Engineer: What are we working with, and where does the binder sit?

Analyst: The target is an MPN domain-containing protein from Chloroflexota, and the sequence may be just one domain of it. The binder is a 67-residue minibinder.

Target sequence: MLQIERRFVDEMIAHSREAMPDECCGILAGAAGAVNKVYRMTNVEASPFRFSMDPLEIMNVDQEAGELGWELTVIYHSHTHSEAYPSDTDVRIAGGTNELWPDVRYILVSLMDPHNPSVRLFTIEQGNISEEPLQVV

Starting binder sequence: PNYPPIPPKTPELERQKRAMGDRIERAIERIRRRDAGDAEKLRVIENVLGPYRYFFGDSLNAEELLR

Modelled complex:
Amino acid sequence: MLQIERRFVDEMIAHSREAMPDECCGILAGAAGAVNKVYRMTNVEASPFRFSMDPLEIMNVDQEAGELGWELTVIYHSHTHSEAYPSDTDVRIAGGTNELWPDVRYILVSLMDPHNPSVRLFTIEQGNISEEPLQVV
Amino acid sequence: PNYPPIPPKTPELERQKRAMGDRIERAIERIRRRDAGDAEKLRVIENVLGPYRYFFGDSLNAEELLR
């Protein structure tokens, strides 16, 4: 389970909507596995179907979080036309990402229904997807 | 992907690259210890390196890192 303040969920949804028709991506960071800040990242694919983050932007966020005593908690991205569930490509990329940040989890924001966005939290371990409760406070 | 140009070297950038390099080394050690075949380990190493090959250049060789 992850507890997350409503303002951060609203920020991820707002980012996802503003990036349309492209997928958006970002990082959540905070102390002791919490969420204290949303970092909107540049999707260097600039695509409605794929995302990749800029490695320099990731290193900048990782450095800032470290200076604040924080860790990276979540990587999020949006799906523009599919459900909030990891694709095969998402799982493959997560296999590398979790070797670099073992405790990072994944939030998907789906705008498949634009009036009713879906936000779901997952762990991905060695190709295995597990959905976890996301508690908005 | 449309990665922006690699910025000029600075002491701060070199520090960031060393920190990421250390993280990559820890990831490779975790992969080496997996109970898995070399082909699977190599695929995971390539997934780790992929975003950073552009930034680090040819210094990241997956087969050498698995050895």

The structures and the binding outcomes here are all computed estimates, and only experiments could confirm them.

The site on the target combines a helix running through Pro55, Leu56, Met59 and Asp62, a second helix from Arg92 to Leu100, and nearby loops that include Val44, Asp54 and Trp101. It offers greasy surface (Leu56, Met59, Leu100, Trp101) edged with acids (Asp54, Glu57, Asp62, Glu99). The binder lays its N-terminal loop near Val44 and Asp54, runs helix 1 past Asp62 and Glu99, and adds contacts from helices 2 and 3. This starting design is the first template.

Engineer: Round one is R23T, in the middle of helix 1. What does it do?

Analyst: It is expected to hurt binding, so the template stays as it is. The binder's Arg23 forms a salt bridge with the target's Asp62, hydrogen-bonds to the backbone of Leu100, and packs against Leu100 and Trp101. Thr23 keeps only the packing on Leu100. The likely reason is that threonine is short and uncharged, so it cannot replace the salt bridge.

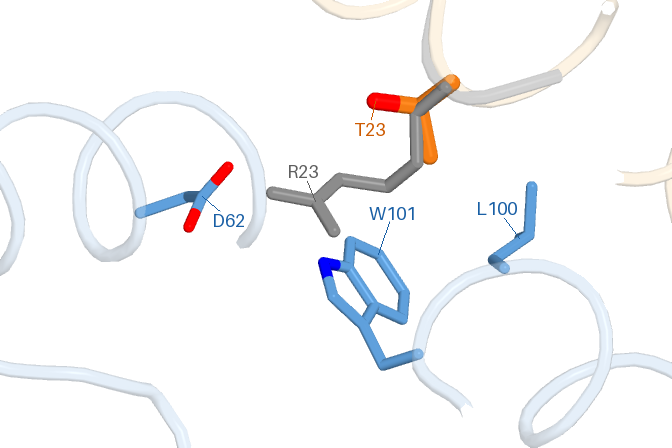
Close-up of R23T, with the old side chain in gray, the new one in orange, and the target's Asp62, Leu100 and Trp101 in blue. The close-ups each come from a single predicted structure, whose polar contacts are dashed; the text goes by what most predictions agree on, which may be fewer bonds.

Engineer: The next round joins three swaps, R30K + R34M + V48E. Two are at or just after the end of helix 1, and the third is on helix 2.

Analyst: Predicted binding is much weaker, and the template is unchanged. In the template, Arg30 and Arg34 both form salt bridges with the target's Glu99, while Val48 packs on Gly96, Glu99 and Leu100. The model gives no reliable placement for the combined variant, so its new contacts can't be read. One plausible inference is that Glu48 puts a negative charge beside Glu99 while R34M removes a positive one. The round cannot say how much each swap contributes.

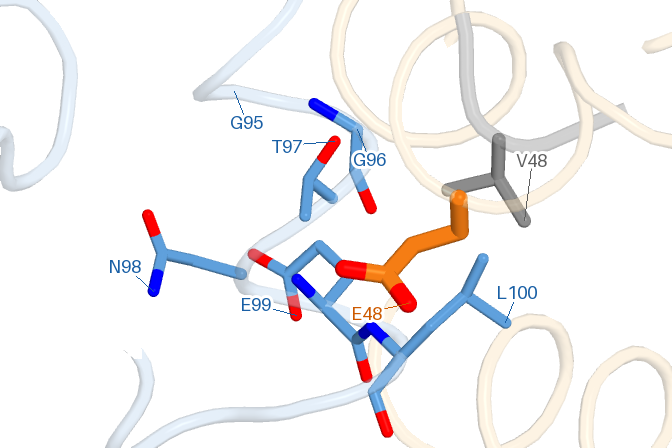
Close-up of V48E, laid onto the earlier design's pose, with target residues including Gly96, Glu99 and Leu100.

Engineer: What about P1Y + N47E + V48E? That changes the first loop residue and two neighbors on helix 2.

Analyst: This one is also predicted to impair binding severely, and nothing carries forward. Before the swaps, Pro1 packs on the target's Glu45, Asn47 hydrogen-bonds to the backbone of Arg92, and Val48 sits against Gly96, Glu99 and Leu100. Again the variant has no trustworthy pose, so its contacts are unknown. Acid near Glu99 is a reasonable suspect, since V48E is present here too, but neither round tests that swap alone.

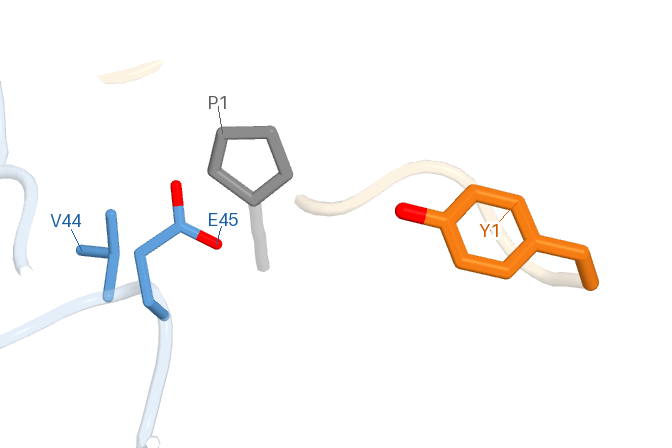
Close-up of P1Y, laid onto the earlier design's pose, with the target's Val44 and Glu45.

Engineer: Back to position 23, this time with R23E alone.

Analyst: Binding is predicted to be far weaker, a larger loss than with threonine. The template keeps Arg23. Glu23 barely reaches Leu100, and the salt bridge, the backbone hydrogen bond and the packing on Trp101 all disappear. Contacts elsewhere go too: Tyr3 leaves Pro55, Gln16 leaves Gln63, and Met20 leaves Trp101, while Val44 gains packing on Glu99. Charge offers a simple inference: glutamate should repel Asp62, where arginine attracts it.

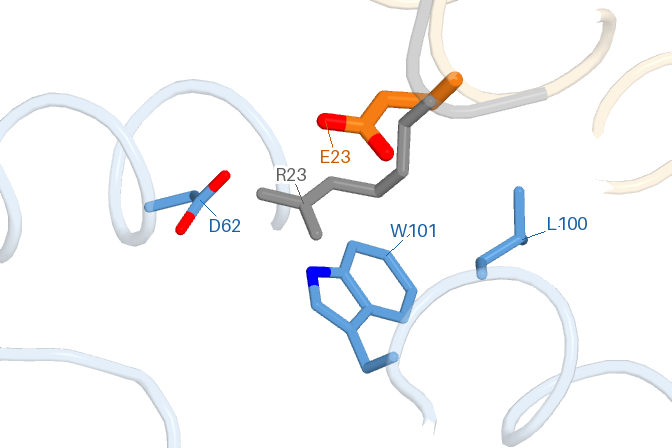
Close-up of R23E with the target's Asp62, Leu100 and Trp101.

Engineer: Now the N-terminal loop, with P4K.

Analyst: P4K is predicted to improve binding, so it becomes part of the template. Pro4 only packs on the target's Asp54. Lys4 keeps that packing, adds a hydrogen bond from its own backbone to Asp54, and both packs on and forms a salt bridge with Glu57. Some contacts are lost elsewhere: Asn2's backbone pairing with Val44, Ile24's packing on Leu100, and Arg30's salt bridge with Glu99. Val44 on the binder now packs on Glu99. The gain probably reflects a positive side chain placed between two acids.

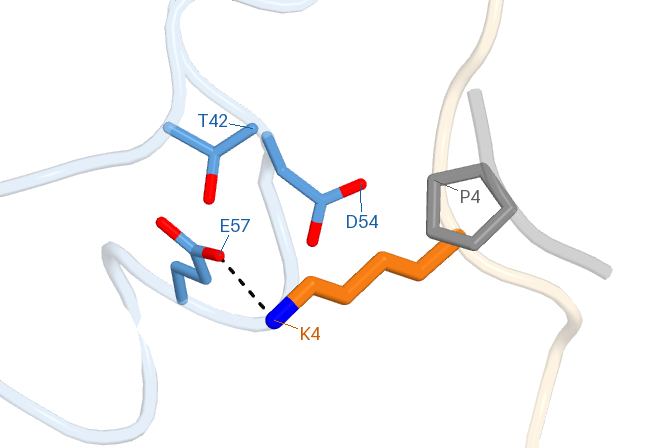
Close-up of P4K with the target's Thr42, Asp54 and Glu57.

Engineer: On that template, the round is Y3F + K17Y + L42I, covering the loop, helix 1 and helix 2.

Analyst: The combination is expected to hurt, and all three swaps are dropped. Tyr3 packs on the target's Val44 and Pro55, but Phe3 has no steady contact. Tyr17 gains packing on Met59, where Lys17 touches nothing consistently. Position 42 has no steady target contact before or after. Lys4 also loses its backbone hydrogen bond to Asp54 and its packing on Asp54 and Glu57, while Gln16 gains Asn60 and Tyr52 gains Met59. The loop's weaker hold may outweigh the gains, but three swaps at once leave the blame unassigned.

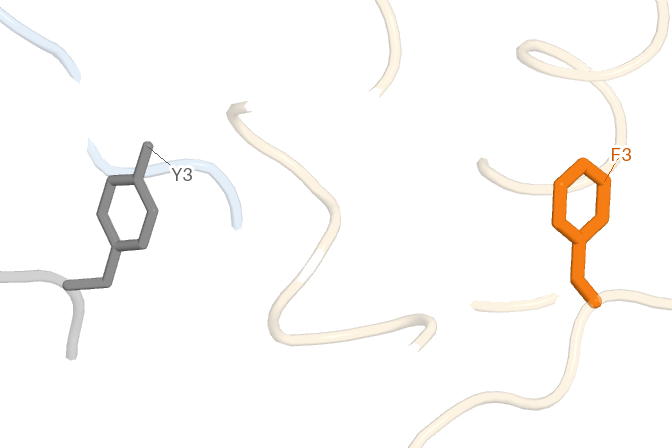
Close-up of Y3F, with the old binder laid onto the new pose and no target residue close enough to be drawn.

Engineer: Then what does K17Y do by itself?

Analyst: Predicted binding is weaker with K17Y alone, so Lys17 stays. The new tyrosine does pack on Met59, Gln16 picks up Asn60, and Ile24 regains Leu100. In exchange, Tyr3 loses Pro55, and Lys4 loses both its packing on Asp54 and its backbone hydrogen bond there. The inference is that one extra aromatic contact doesn't repay the disturbance in the loop.

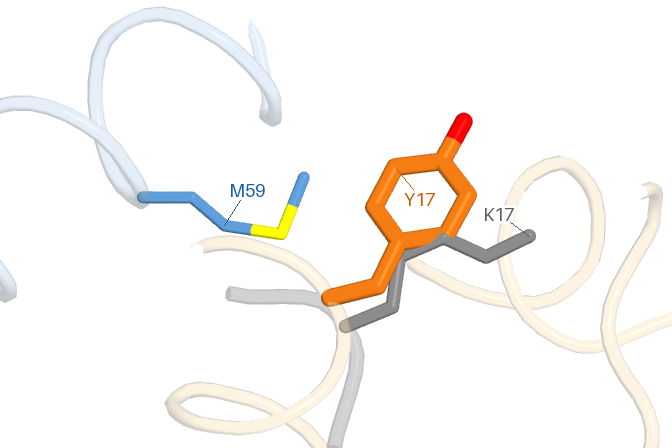
Close-up of K17Y with the target's Met59.

Engineer: And Y3F by itself?

Analyst: That swap is predicted to impair binding as well, and the template keeps Tyr3. Phe3 loses the packing on Val44 and Pro55. Next door, Lys4 trades its salt bridge with Glu57 for one with Asp54, and gives up its backbone hydrogen bond to Asp54 and its packing on Glu57. Tyr52 gains Met59. Phenylalanine is still aromatic and differs only by the missing hydroxyl, so that polar group seems to matter, though the contacts don't show how.

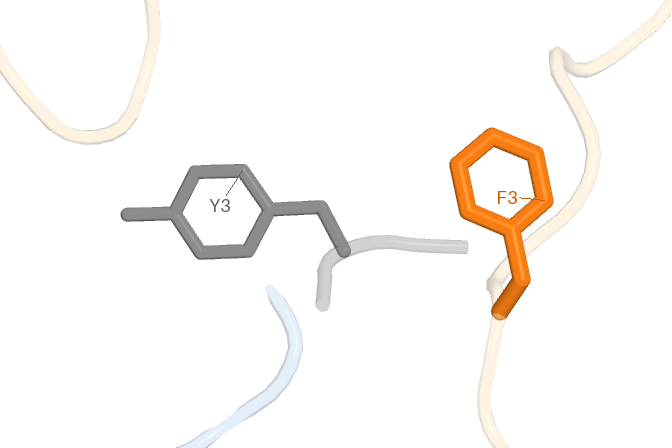
Close-up of Y3F alone, with the old binder laid onto the new pose and no target residue close enough to be drawn.

Engineer: Next is P7G + E12N + R30K, with one swap in the loop and two on helix 1.

Analyst: Together they are expected to weaken binding, and none is kept. Pro7 packs on the target's Leu56, whereas Gly7 has no steady contact. Position 12 only grazes Gln63, either as glutamate or as asparagine. Arg30, which in this template hydrogen-bonds to the backbone of Glu99, becomes a lysine that just grazes Pro102. Lys4 loses its packing and its backbone hydrogen bond, though Gln16 gains Met59 and Asn60, and Tyr52 gains Met59. Glycine has no side chain to cover Leu56, which may be part of the cost, but the round doesn't separate the three.

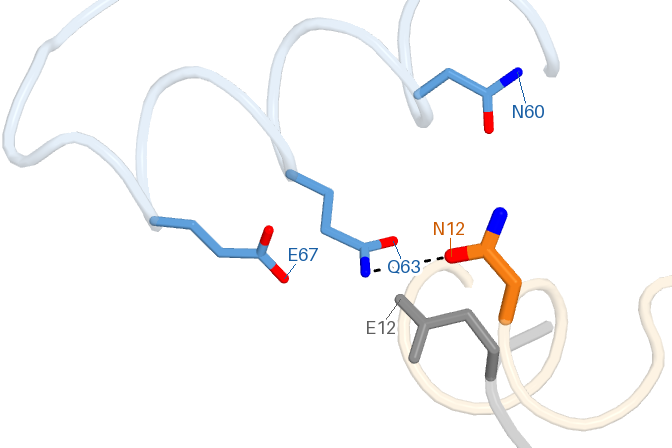
Close-up of E12N with the target's Asn60, Gln63 and Glu67.

Engineer: Three helix 1 swaps follow, E12K + R15H + I31Y.

Analyst: The predicted loss is large, and the template doesn't move. Oddly, the local contacts look reasonable. Lys12 now packs on the target's Gln63, His15 grazes the same residue where Arg15 had no steady contact, and Tyr31 still packs on Glu99 as Ile31 does. The one listed loss is Asn47's hydrogen bond to the backbone of Arg92. That seems too little to account for so big a drop, so the cause stays open.

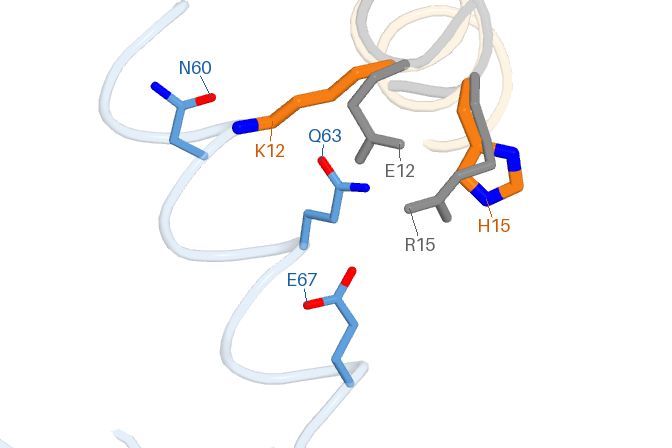
Close-up of E12K and R15H with the target's Asn60, Gln63 and Glu67.

Engineer: How does the loop take N2I + Y3S + P5V?

Analyst: Poorly, by the prediction: binding is weaker, and the old loop residues remain. Asn2 barely meets Val44 and Pro5 barely meets Leu56, and their replacements have no steady contact at all. Ser3 loses Tyr3's packing on Val44 and Pro55. Lys4 again loses its backbone hydrogen bond to Asp54 and its packing on Asp54 and Glu57, while Tyr52 gains Met59. Serine is much smaller than tyrosine and has no ring, which probably contributes, though the other two swaps may as well.

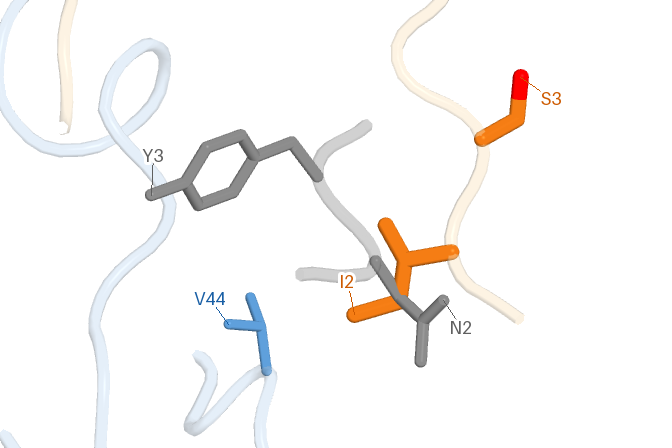
Close-up of Y3S and N2I, with the old binder laid onto the new pose and the target's Val44.

Engineer: Over to helix 3, with F55V.

Analyst: F55V is predicted to leave binding about the same, so the template keeps Phe55. The phenylalanine packs on the target's Leu56 and Met59. Valine covers both and also packs on Pro55, while Tyr3 gains Asp54 and Tyr52 gains Met59. Both side chains are nonpolar, which may be enough for this greasy patch.

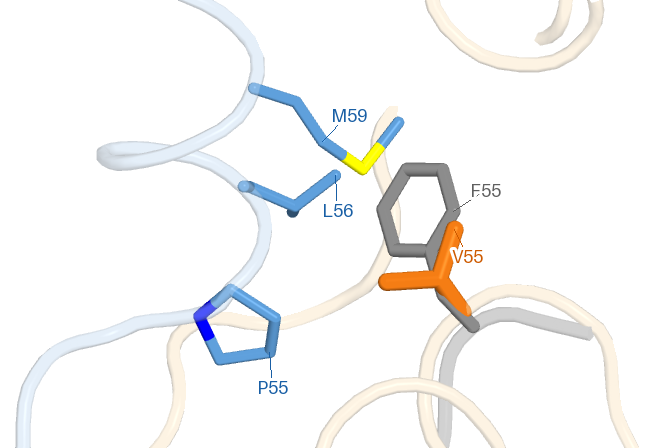
Close-up of F55V with the target's Pro55, Leu56 and Met59.

Engineer: The next round puts V44N + N47Y + V48F on helix 2.

Analyst: No real change is predicted, and the three swaps are not carried forward. Asn44 barely touches Glu99, where Val44 packs on it. Tyr47 gives up the hydrogen bond to Arg92's backbone but packs on Arg92, Ile93 and Gly96. Phe48 covers the same Gly96, Glu99 and Leu100 as valine. Arg30 also gains Pro102, and Tyr52 gains Met59. Gains and losses may simply cancel, with the larger aromatics making up for the lost hydrogen bond.

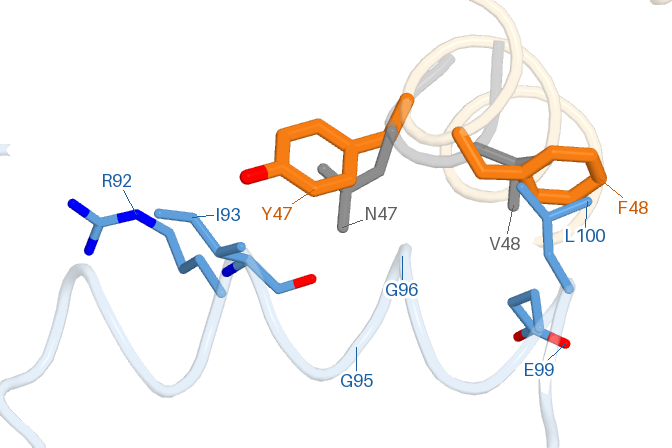
Close-up of V48F and N47Y with target residues including Arg92, Gly96, Glu99 and Leu100.

Engineer: What about M20F + I31V + L42I, two on helix 1 and one on helix 2?

Analyst: This trio is predicted to improve binding, and all three swaps join P4K in the template. Met20 packs on the target's Met59 and Trp101; Phe20 holds both and adds Asp62. Val31 still packs on Glu99, and position 42 still has no steady contact. Gln16 gains packing on Met59 and a hydrogen bond to its backbone, and Arg23 adds packing on Asp62. Val44 loses Glu99, and Tyr52 loses Leu100. An aromatic ring suits the greasy surface of Met59 and Trp101, so M20F may well help, but no round isolates it.

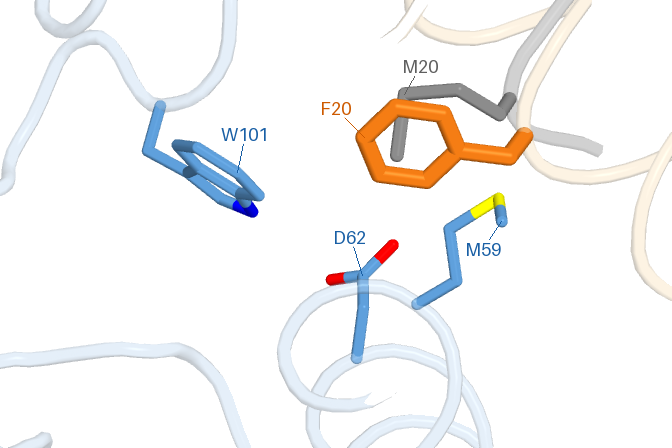
Close-up of M20F with the target's Met59, Asp62 and Trp101.

Engineer: Does Y3F fare any differently on this new template?

Analyst: No, predicted binding is again weaker, and Tyr3 stays. Phe3 once more loses Val44 and Pro55. Lys4 loses its backbone hydrogen bond to Asp54 and its packing on Glu57, and Gln16 loses its hydrogen bond to Met59's backbone, though Glu12 gains one to Gln63. The same inference holds: the tyrosine hydroxyl seems to matter here.

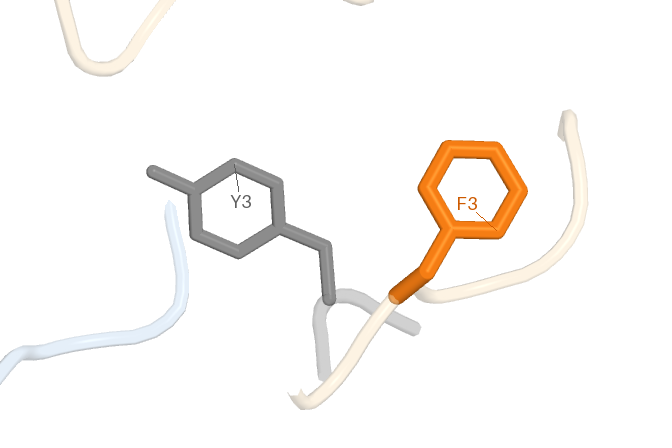
Close-up of Y3F on the newer template, with the old binder laid onto the new pose and no target residue close enough to be drawn.

Engineer: And K41R, on helix 2?

Analyst: It is expected to hurt, so Lys41 remains. Neither lysine nor arginine has a steady target contact here, and both are positively charged. The only listed change is that Asn47 loses its hydrogen bond to Arg92's backbone. That may contribute, but the contacts don't explain why this swap would cause it.

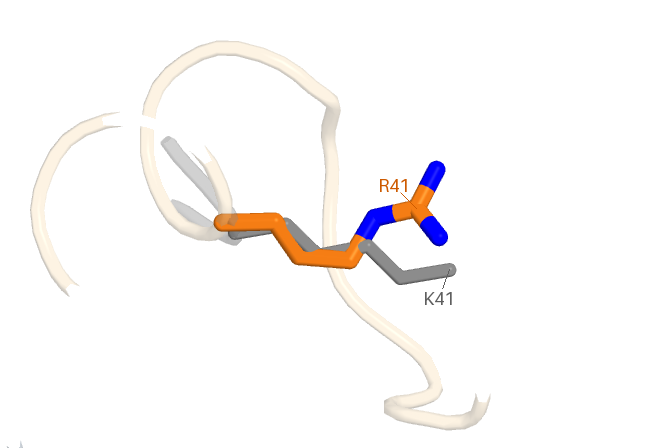
Close-up of K41R, with no target residue close enough to be drawn.

Engineer: So which design stands as the overall best?

Analyst: It is the template carrying P4K + M20F + I31V + L42I, and its predicted binding is far stronger than the starting design's.

Final binder sequence: PNYKPIPPKTPELERQKRAFGDRIERAIERVRRRDAGDAEKIRVIENVLGPYRYFFGDSLNAEELLR

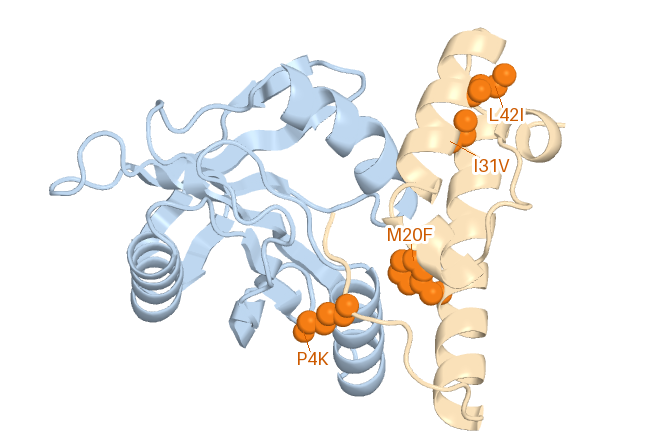
The whole final complex, with the target in pale blue, the binder in pale orange, and the side chains that differ from the start as orange spheres.

Engineer: What does this target want from a binder?

Analyst: The predictions favor a positive charge facing each acidic patch. Arg23 is the clearest case: it pairs with Asp62 and reaches Leu100's backbone, threonine is worse, and glutamate is far worse. Lys4 is the other, sitting by Asp54 and Glu57. Arg30 and Arg34 serve Glu99, but their replacements are only tried in groups, so their individual worth is less certain.

In the loop, the predictions favor tyrosine at position 3, since phenylalanine loses each time it is tried, twice on its own. Pro7 covers Leu56, and glycine there appears only in a losing group. Along helix 1, an aromatic at position 20 looks suited to Met59 and Trp101, with the caveat that it arrives alongside two other swaps. More aromatic surface isn't always better, because K17Y gains Met59 and still comes out worse.

Position 48 seems to want a nonpolar side chain against Gly96 and Leu100. Valine and phenylalanine both fit, while glutamate appears only in groups that do very badly. Position 55 takes phenylalanine or valine about equally well.

The things to avoid are acids facing Asp62 and probably Glu99, and swaps that loosen the loop around Tyr3 and Lys4. Positions without direct contact still call for care, as K41R shows.